The target is a bacterial protein of the PIN family, the putative toxin of a toxin-antitoxin system. The binder is a nanobody.

Target sequence: MPRVRVVLDTNILVCALITKNTPPDELYQAWLRNDIELVTSDAQIDEVTDVLARPRLRKFVDSDEAAQMVAAIHRHAVVLSGVPVTKRSPDPKDDPILAVAVAGNAELVVSGDRSDMLALGDVEGIPILSAREALSIALKAKSSDDA

Starting nanobody: QVQLVESGGGLVQAGGSLRLSCAVSGRNFYIAAAGWFRQAPGKEREFVATIIYSGDETLYADSVKGRFTISRDTAKNMVFLQMNSLKIEDTALYYCAVLVLEFIGSSSGIVLNEYWGQGTQVTVSS

This is the structural model for those sequences.
Amino acid sequence: MPRVRVVLDTNILVCALITKNTPPDELYQAWLRNDIELVTSDAQIDEVTDVLARPRLRKFVDSDEAAQMVAAIHRHAVVLSGVPVTKRSPDPKDDPILAVAVAGNAELVVSGDRSDMLALGDVEGIPILSAREALSIALKAKSSDDA
Amino acid sequence: QVQLVESGGGLVQAGGSLRLSCAVSGRNFYIAAAGWFRQAPGKEREFVATIIYSGDETLYADSVKGRFTISRDTAKNMVFLQMNSLKIEDTALYYCAVLVLEFIGSSSGIVLNEYWGQGTQVTVSS
Repeated sequence: MPRVRVVLDTNILVCALITKNTPPDELYQAWLRNDIELVTSDAQIDEVTDVLARPRLRKFVDSDEAAQMVAAIHRHAVVLSGVPVTKRSPDPKDDPILAVAVAGNAELVVSGDRSDMLALGDVEGIPILSAREALSIALKAKSSDDA
Repeated sequence: QVQLVESGGGLVQAGGSLRLSCAVSGRNFYIAAAGWFRQAPGKEREFVATIIYSGDETLYADSVKGRFTISRDTAKNMVFLQMNSLKIEDTALYYCAVLVLEFIGSSSGIVLNEYWGQGTQVTVSS
């Protein structure tokens, strides 16, 4: 069975490092186990790096672990370059991540923001889900493979 | 907005036990760290216990080590303080505090905010 291709919001990746045993952490661990495929872009990798460097967050993120996440993304994720961004959301700050999902043929987008991103419901047929909902899909796919 | 509601305080005899609870509610947040602090009349607020969610690392004040246990239930957004072998000097107003990651918009809209409860009274009698 091919792995589910996912786009994870930047804040999902950041939360995975700061708050263990949550749906964001479990999704990140599922990617490390090769249970899902991560689609991202050069722009998003820069954004993750910038957020993780914020002084107030650094106390809660081990610097080696942060470097390992970024290195793992470069090595093992599907990394897109030059993704054209078009308007798809009422909040234009969402448009780059939605563009990555479309350009990378993602099967779902994971967001922590219940207001703008989750309210869209989908982008060009790609569902936008909470971390908990996305984790349920990943667990169901694993169970089907076991049968 | 994140809100904290503490419960479980009360009057107990020395040697007894109490369990304090802290319910954290709100939208679009994850707890990064939680702690319990206490303040006796005429004294400064003092650290009691903390838990860091990135690795479940706990830290305790020397005066409570071995007697108090901090824990969390992430699914319910609850933080607990189990207090055993209570002493008269444990009498204080106990505060829950959390440091939370809040989402404020799109993919990188994340901030770290500190919230405190109103406190719950623990009174230990001889």

The site includes target residues Asn11, Cys15, Ile18, Glu47 and Phe60 in helices, and Thr19, Lys20 and Arg114 in loops. Numbering is sequential along each chain, rather than following an antibody scheme. All structures, and all verdicts on binding, are computed rather than measured. Each mutant is compared with the template, the best design so far.

## Position 28

What does Asn28Gln do in CDR1?

Result: The mutant is about level by the score. Both amides rest against target Arg114, and the longer glutamine adds a hydrogen bond to the target's Gly112 backbone, to no evident advantage. The template stays.

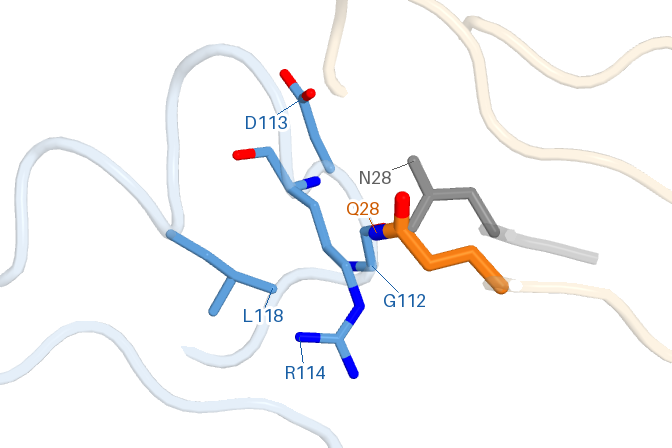
Asn28Gln near target Gly112, Asp113 and Arg114, with the old side chain gray, the new one orange and target residues blue. Dashes in these pictures mark polar contacts in a single prediction; the description keeps to bonds found in a majority of the models.

## Position 54

How does Ser54Asn fare in CDR2?

Result: Predicted binding is essentially unchanged, and the substitution is not kept. Asparagine still touches target Ile18, but trades serine's backbone pairing with it for hydrogen bonds to the target backbone at Leu17 and Phe60, apparently an even exchange.

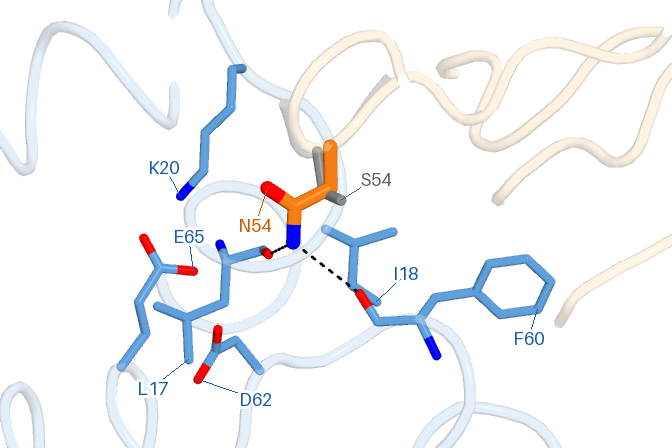
Ser54Asn near target Leu17, Ile18 and Phe60.

## Position 99

What follows from Leu99Glu in CDR3?

Result: This mutant is expected to be a stronger binder and becomes the template. Leucine lay against target Phe60, whereas glutamate forms a salt bridge with target Lys59. An acid plausibly suits this basic stretch. Binder Ala32 also now meets Phe60, and framework Thr74 meets target Thr22.

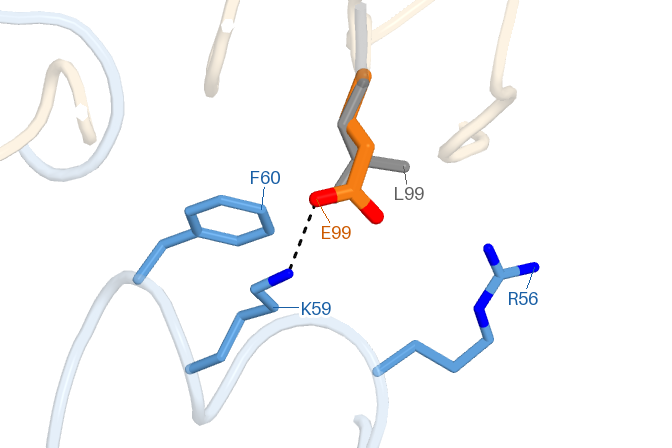
Leu99Glu near target Arg56, Lys59 and Phe60.

## Positions 31 and 54

What happens with Ile31Leu/Ser54Ile, in CDR1 and CDR2?

Result: The pair is far inferior by the score and is dropped. Binder Ile31 only grazed target Thr19, while binder Ser54 hydrogen-bonded to the target backbone at Ile18 and Phe60. The mutant cannot be placed reliably on the target, so the cause is unclear.

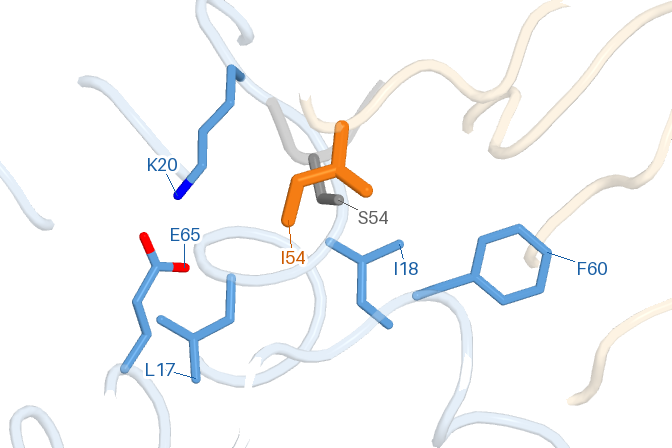
Ser54Ile near target Leu17, Ile18 and Phe60.

## Positions 52 and 105

How does Ile52Glu/Gly105Leu, in CDR2 and CDR3, compare?

Result: A much weaker binder is expected, so the template stands. Isoleucine covered target Phe60, but glutamate merely brushes target Lys59, and binder Ser54 loses its bond to the Phe60 backbone. Leucine, like the glycine before it, scarcely reaches target Asp91, Asp94 and Asp116. Lost nonpolar contact and a greasy group among acids could each be costly.

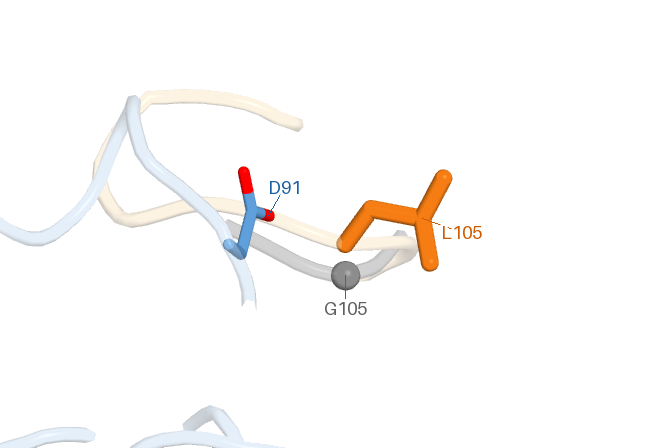
Gly105Leu near target Asp91.

## Positions 105 and 112

What comes of Gly105Trp/Leu112Glu in CDR3?

Result: By the score it is far inferior, and it is set aside. Binder Leu112 lay against target Arg56 and Phe60, and binder Gly105 sat near the target's aspartates. No dependable complex emerges for the mutant, leaving added bulk and lost leucine packing as possible causes.

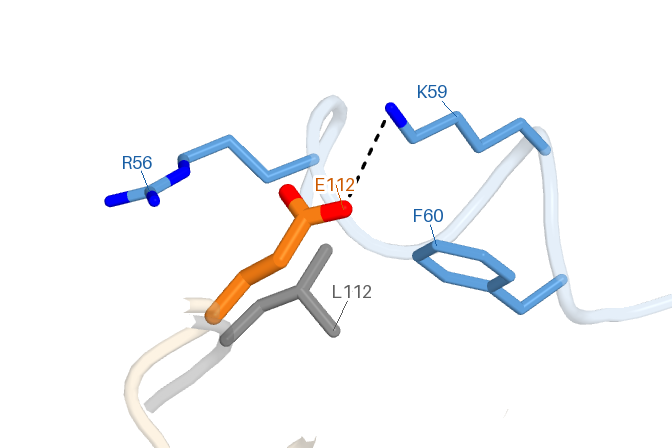
Leu112Glu near target Arg56, Lys59 and Phe60.

## Position 108

What is the effect of Ser108Arg in CDR3?

Result: The mutant is expected to bind more weakly and is not kept. Serine's hydrogen bond to target Glu47 becomes a salt bridge. The charges match, so the contacts alone do not explain the decline, although arginine may be too bulky here.

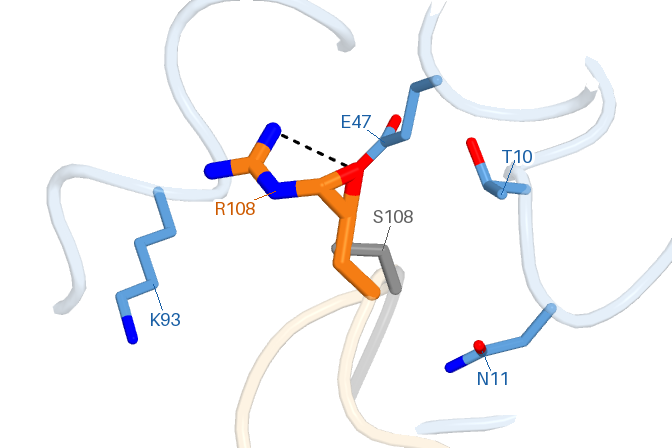
Ser108Arg near target Asn11, Glu47 and Lys93.

## Positions 32 and 108

Where does Ala32Val/Ser108Gly, in CDR1 and CDR3, leave the design?

Result: It is inferior by the score, and the template remains. Valine adds target Ile18 to alanine's contact with target Phe60. Glycine replaces serine's side-chain bond to target Glu47 with backbone bonds to target Glu47 and Arg54. Binder Ser106 changes partners, and backbone pairings from binder Tyr53 to target Lys20 and binder Ser107 to target Asn11 disappear, perhaps outweighing the gains.

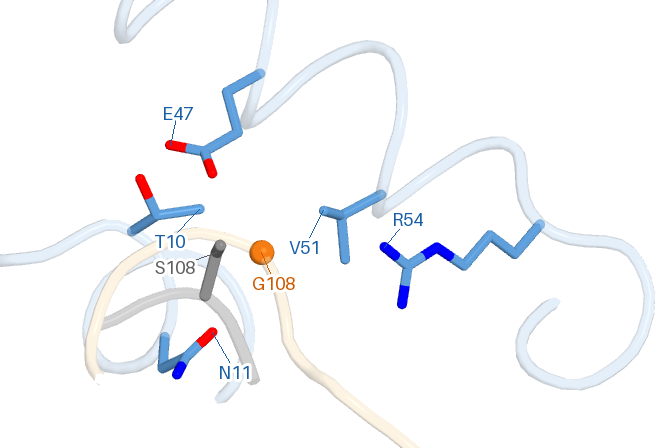
Ser108Gly near target Asn11, Glu47 and Arg54.

## Positions 31 and 111

What does Ile31Val/Val111Thr do, in CDR1 and CDR3?

Result: Weaker binding is expected, and neither is kept. Valine's backbone bonds to target Thr19, which isoleucine only grazed, while binder position 111 has no steady contact either way. The cost may be indirect: binder Phe103, Ser107 and Ser108 lose interactions with target Gly112, Asn11 and Glu47, respectively.

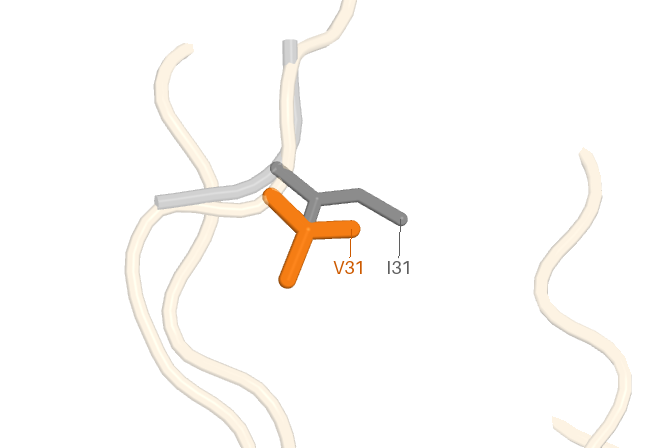
Ile31Val, with no target residue close enough to be drawn.

## Position 28 again

How does Asn28Gln behave in the template carrying Leu99Glu?

Result: The two are comparable by the score, so asparagine stays. The amide's hydrogen bonding moves from the target backbone at Asp113 to Gly112 and Arg114. This loop seems to accept either length.

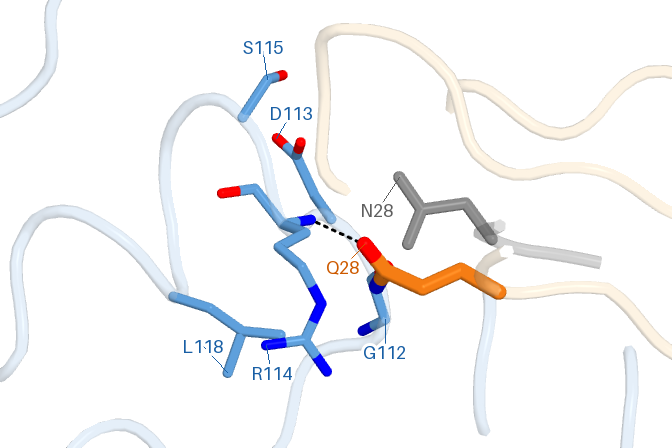
Asn28Gln near target Gly112, Asp113 and Arg114.

## Positions 28 and 30

What follows from Asn28Lys/Tyr30Asn in CDR1?

Result: The mutant is expected to be a far weaker binder and is discarded. Its placement is too uncertain to read contacts from. Tyrosine had covered target Cys15, Thr19, Thr22 and Pro24, a patch probably too broad for asparagine. Lysine also puts a positive charge where asparagine touched target Arg114. Either could be responsible.

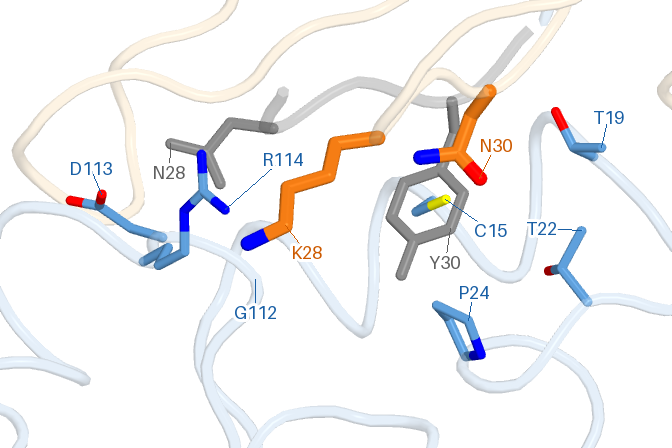
Asn28Lys/Tyr30Asn near target Cys15, Thr19, Thr22, Pro24 and Arg114.

## Positions 52 and 54

How does Ile52Leu/Ser54Arg fare in CDR2?

Result: The pair is far superior by the score and becomes the template. Leucine preserves isoleucine's contact with target Phe60. Arginine keeps serine's hold on target Ile18, lies along Phe60, and bonds to target Lys20 and the Lys59 backbone in place of the Phe60 backbone. Its long chain and polar tip may suit this mixed surface, though neither substitution is tested alone.

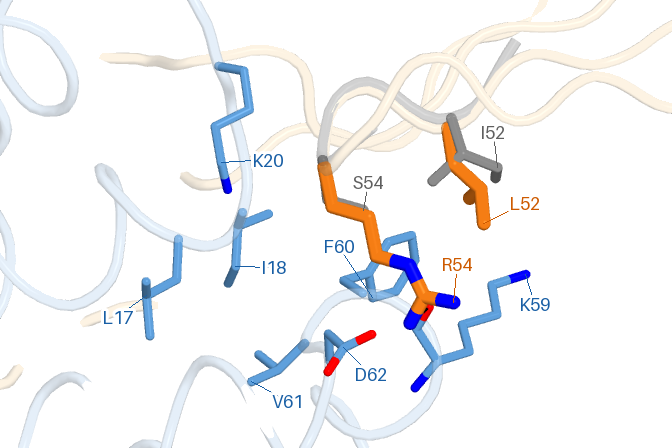
Ile52Leu/Ser54Arg near target Ile18, Lys20, Lys59 and Phe60.

## Positions 54 and 110

What happens with Arg54Ala/Ile110Met, in CDR2 and CDR3?

Result: Much weaker binding is expected, and the template holds. Alanine retains target Ile18 but gives up arginine's contacts with target Lys20, Lys59 and Phe60. Methionine adds target Val51 to isoleucine's partners, Asn11 and Val14, while binder Ser108 and Leu112 lose contact with target Arg54 and Leu57. This fits a role for the binder's arginine without isolating it.

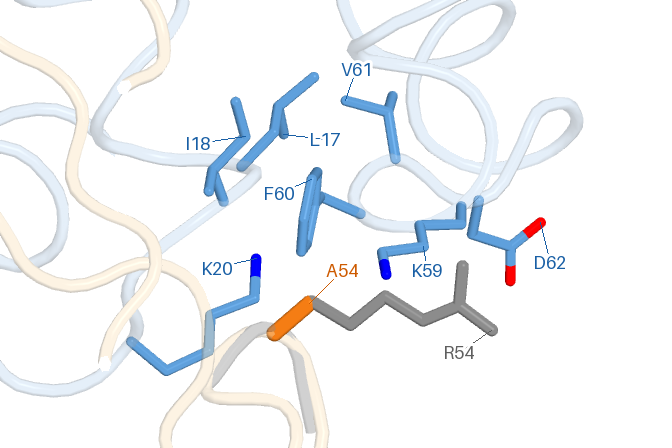
Arg54Ala near target Ile18, Lys20, Lys59 and Phe60.

## Positions 32 and 106

How does Ala32Gly/Ser106His, in CDR1 and CDR3, compare?

Result: It is inferior by the score and is not adopted. Histidine repeats serine's contacts with target Asn11 and Lys93. Glycine largely gives up alanine's contact with target Phe60, binder Leu52 leaves that ring too, and binder Tyr30 leaves target Thr19. Looser packing is a plausible cause.

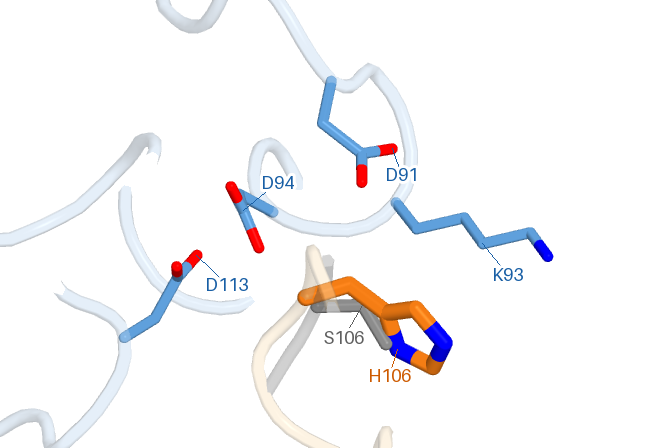
Ser106His near target Lys93 and Asp94.

## Positions 103 and 107

What comes of Phe103Leu/Ser107Gly in CDR3?

Result: A stronger binder is expected, and both are carried forward. Leucine keeps phenylalanine's contacts with target Asn11 and Cys15 but releases target Gly112. Glycine retains the backbone pairing with Asn11 and bonds to target Asp9, while binder positions 107 and 108 lose side-chain bonds to target Glu47. Binder Gly105 gains a bond to Asn11, and binder Ser106 to target Lys93 and Asp94. Smaller residues may let the loop settle differently.

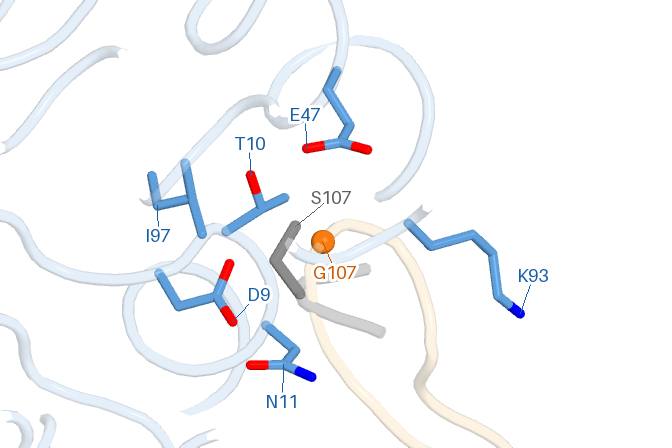
Ser107Gly near target Asp9, Asn11 and Glu47.

## What the target wants

The best design carries Ile52Leu/Ser54Arg/Leu99Glu/Phe103Leu/Ser107Gly. It is far superior to the start by the score, and its interface is predicted with confidence.

Final nanobody: QVQLVESGGGLVQAGGSLRLSCAVSGRNFYIAAAGWFRQAPGKEREFVATILYRGDETLYADSVKGRFTISRDTAKNMVFLQMNSLKIEDTALYYCAVEVLELIGSGSGIVLNEYWGQGTQVTVSS

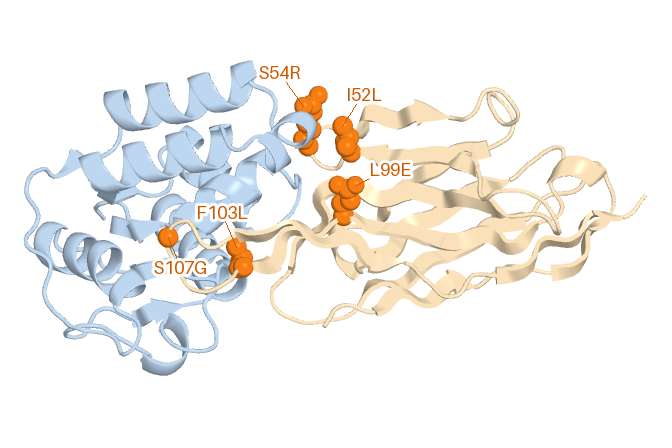
The whole final complex, target pale blue and binder pale orange, with side chains that differ from the start as orange spheres.

The predictions favor nonpolar cover for target Phe60 and Ile18, supplied by binder Ala32, Leu52, Leu101 and Leu112. Beside these, they favor leucine at binder position 52 paired with arginine at 54, which reaches the target backbone. Glutamate is preferred to leucine at binder position 99, although in the final model it rests against Phe60 without its earlier salt bridge.

In CDR3, the predictions favor small residues at 105 to 109, whose backbone bonds to target Asp9, Asn11 and Glu47, flanked by nonpolar Leu103 and Ile110. In CDR1, Tyr30 covers the patch around target Thr19, and position 28 accepts either amide.

Arginine at binder position 108 is disfavored despite its salt bridge. On the less certain evidence of paired substitutions, the predictions also argue against bulk at binder position 105, acids at 52 or 112, changes at 31 or 32, and shrinking the binder's Tyr30 or Arg54.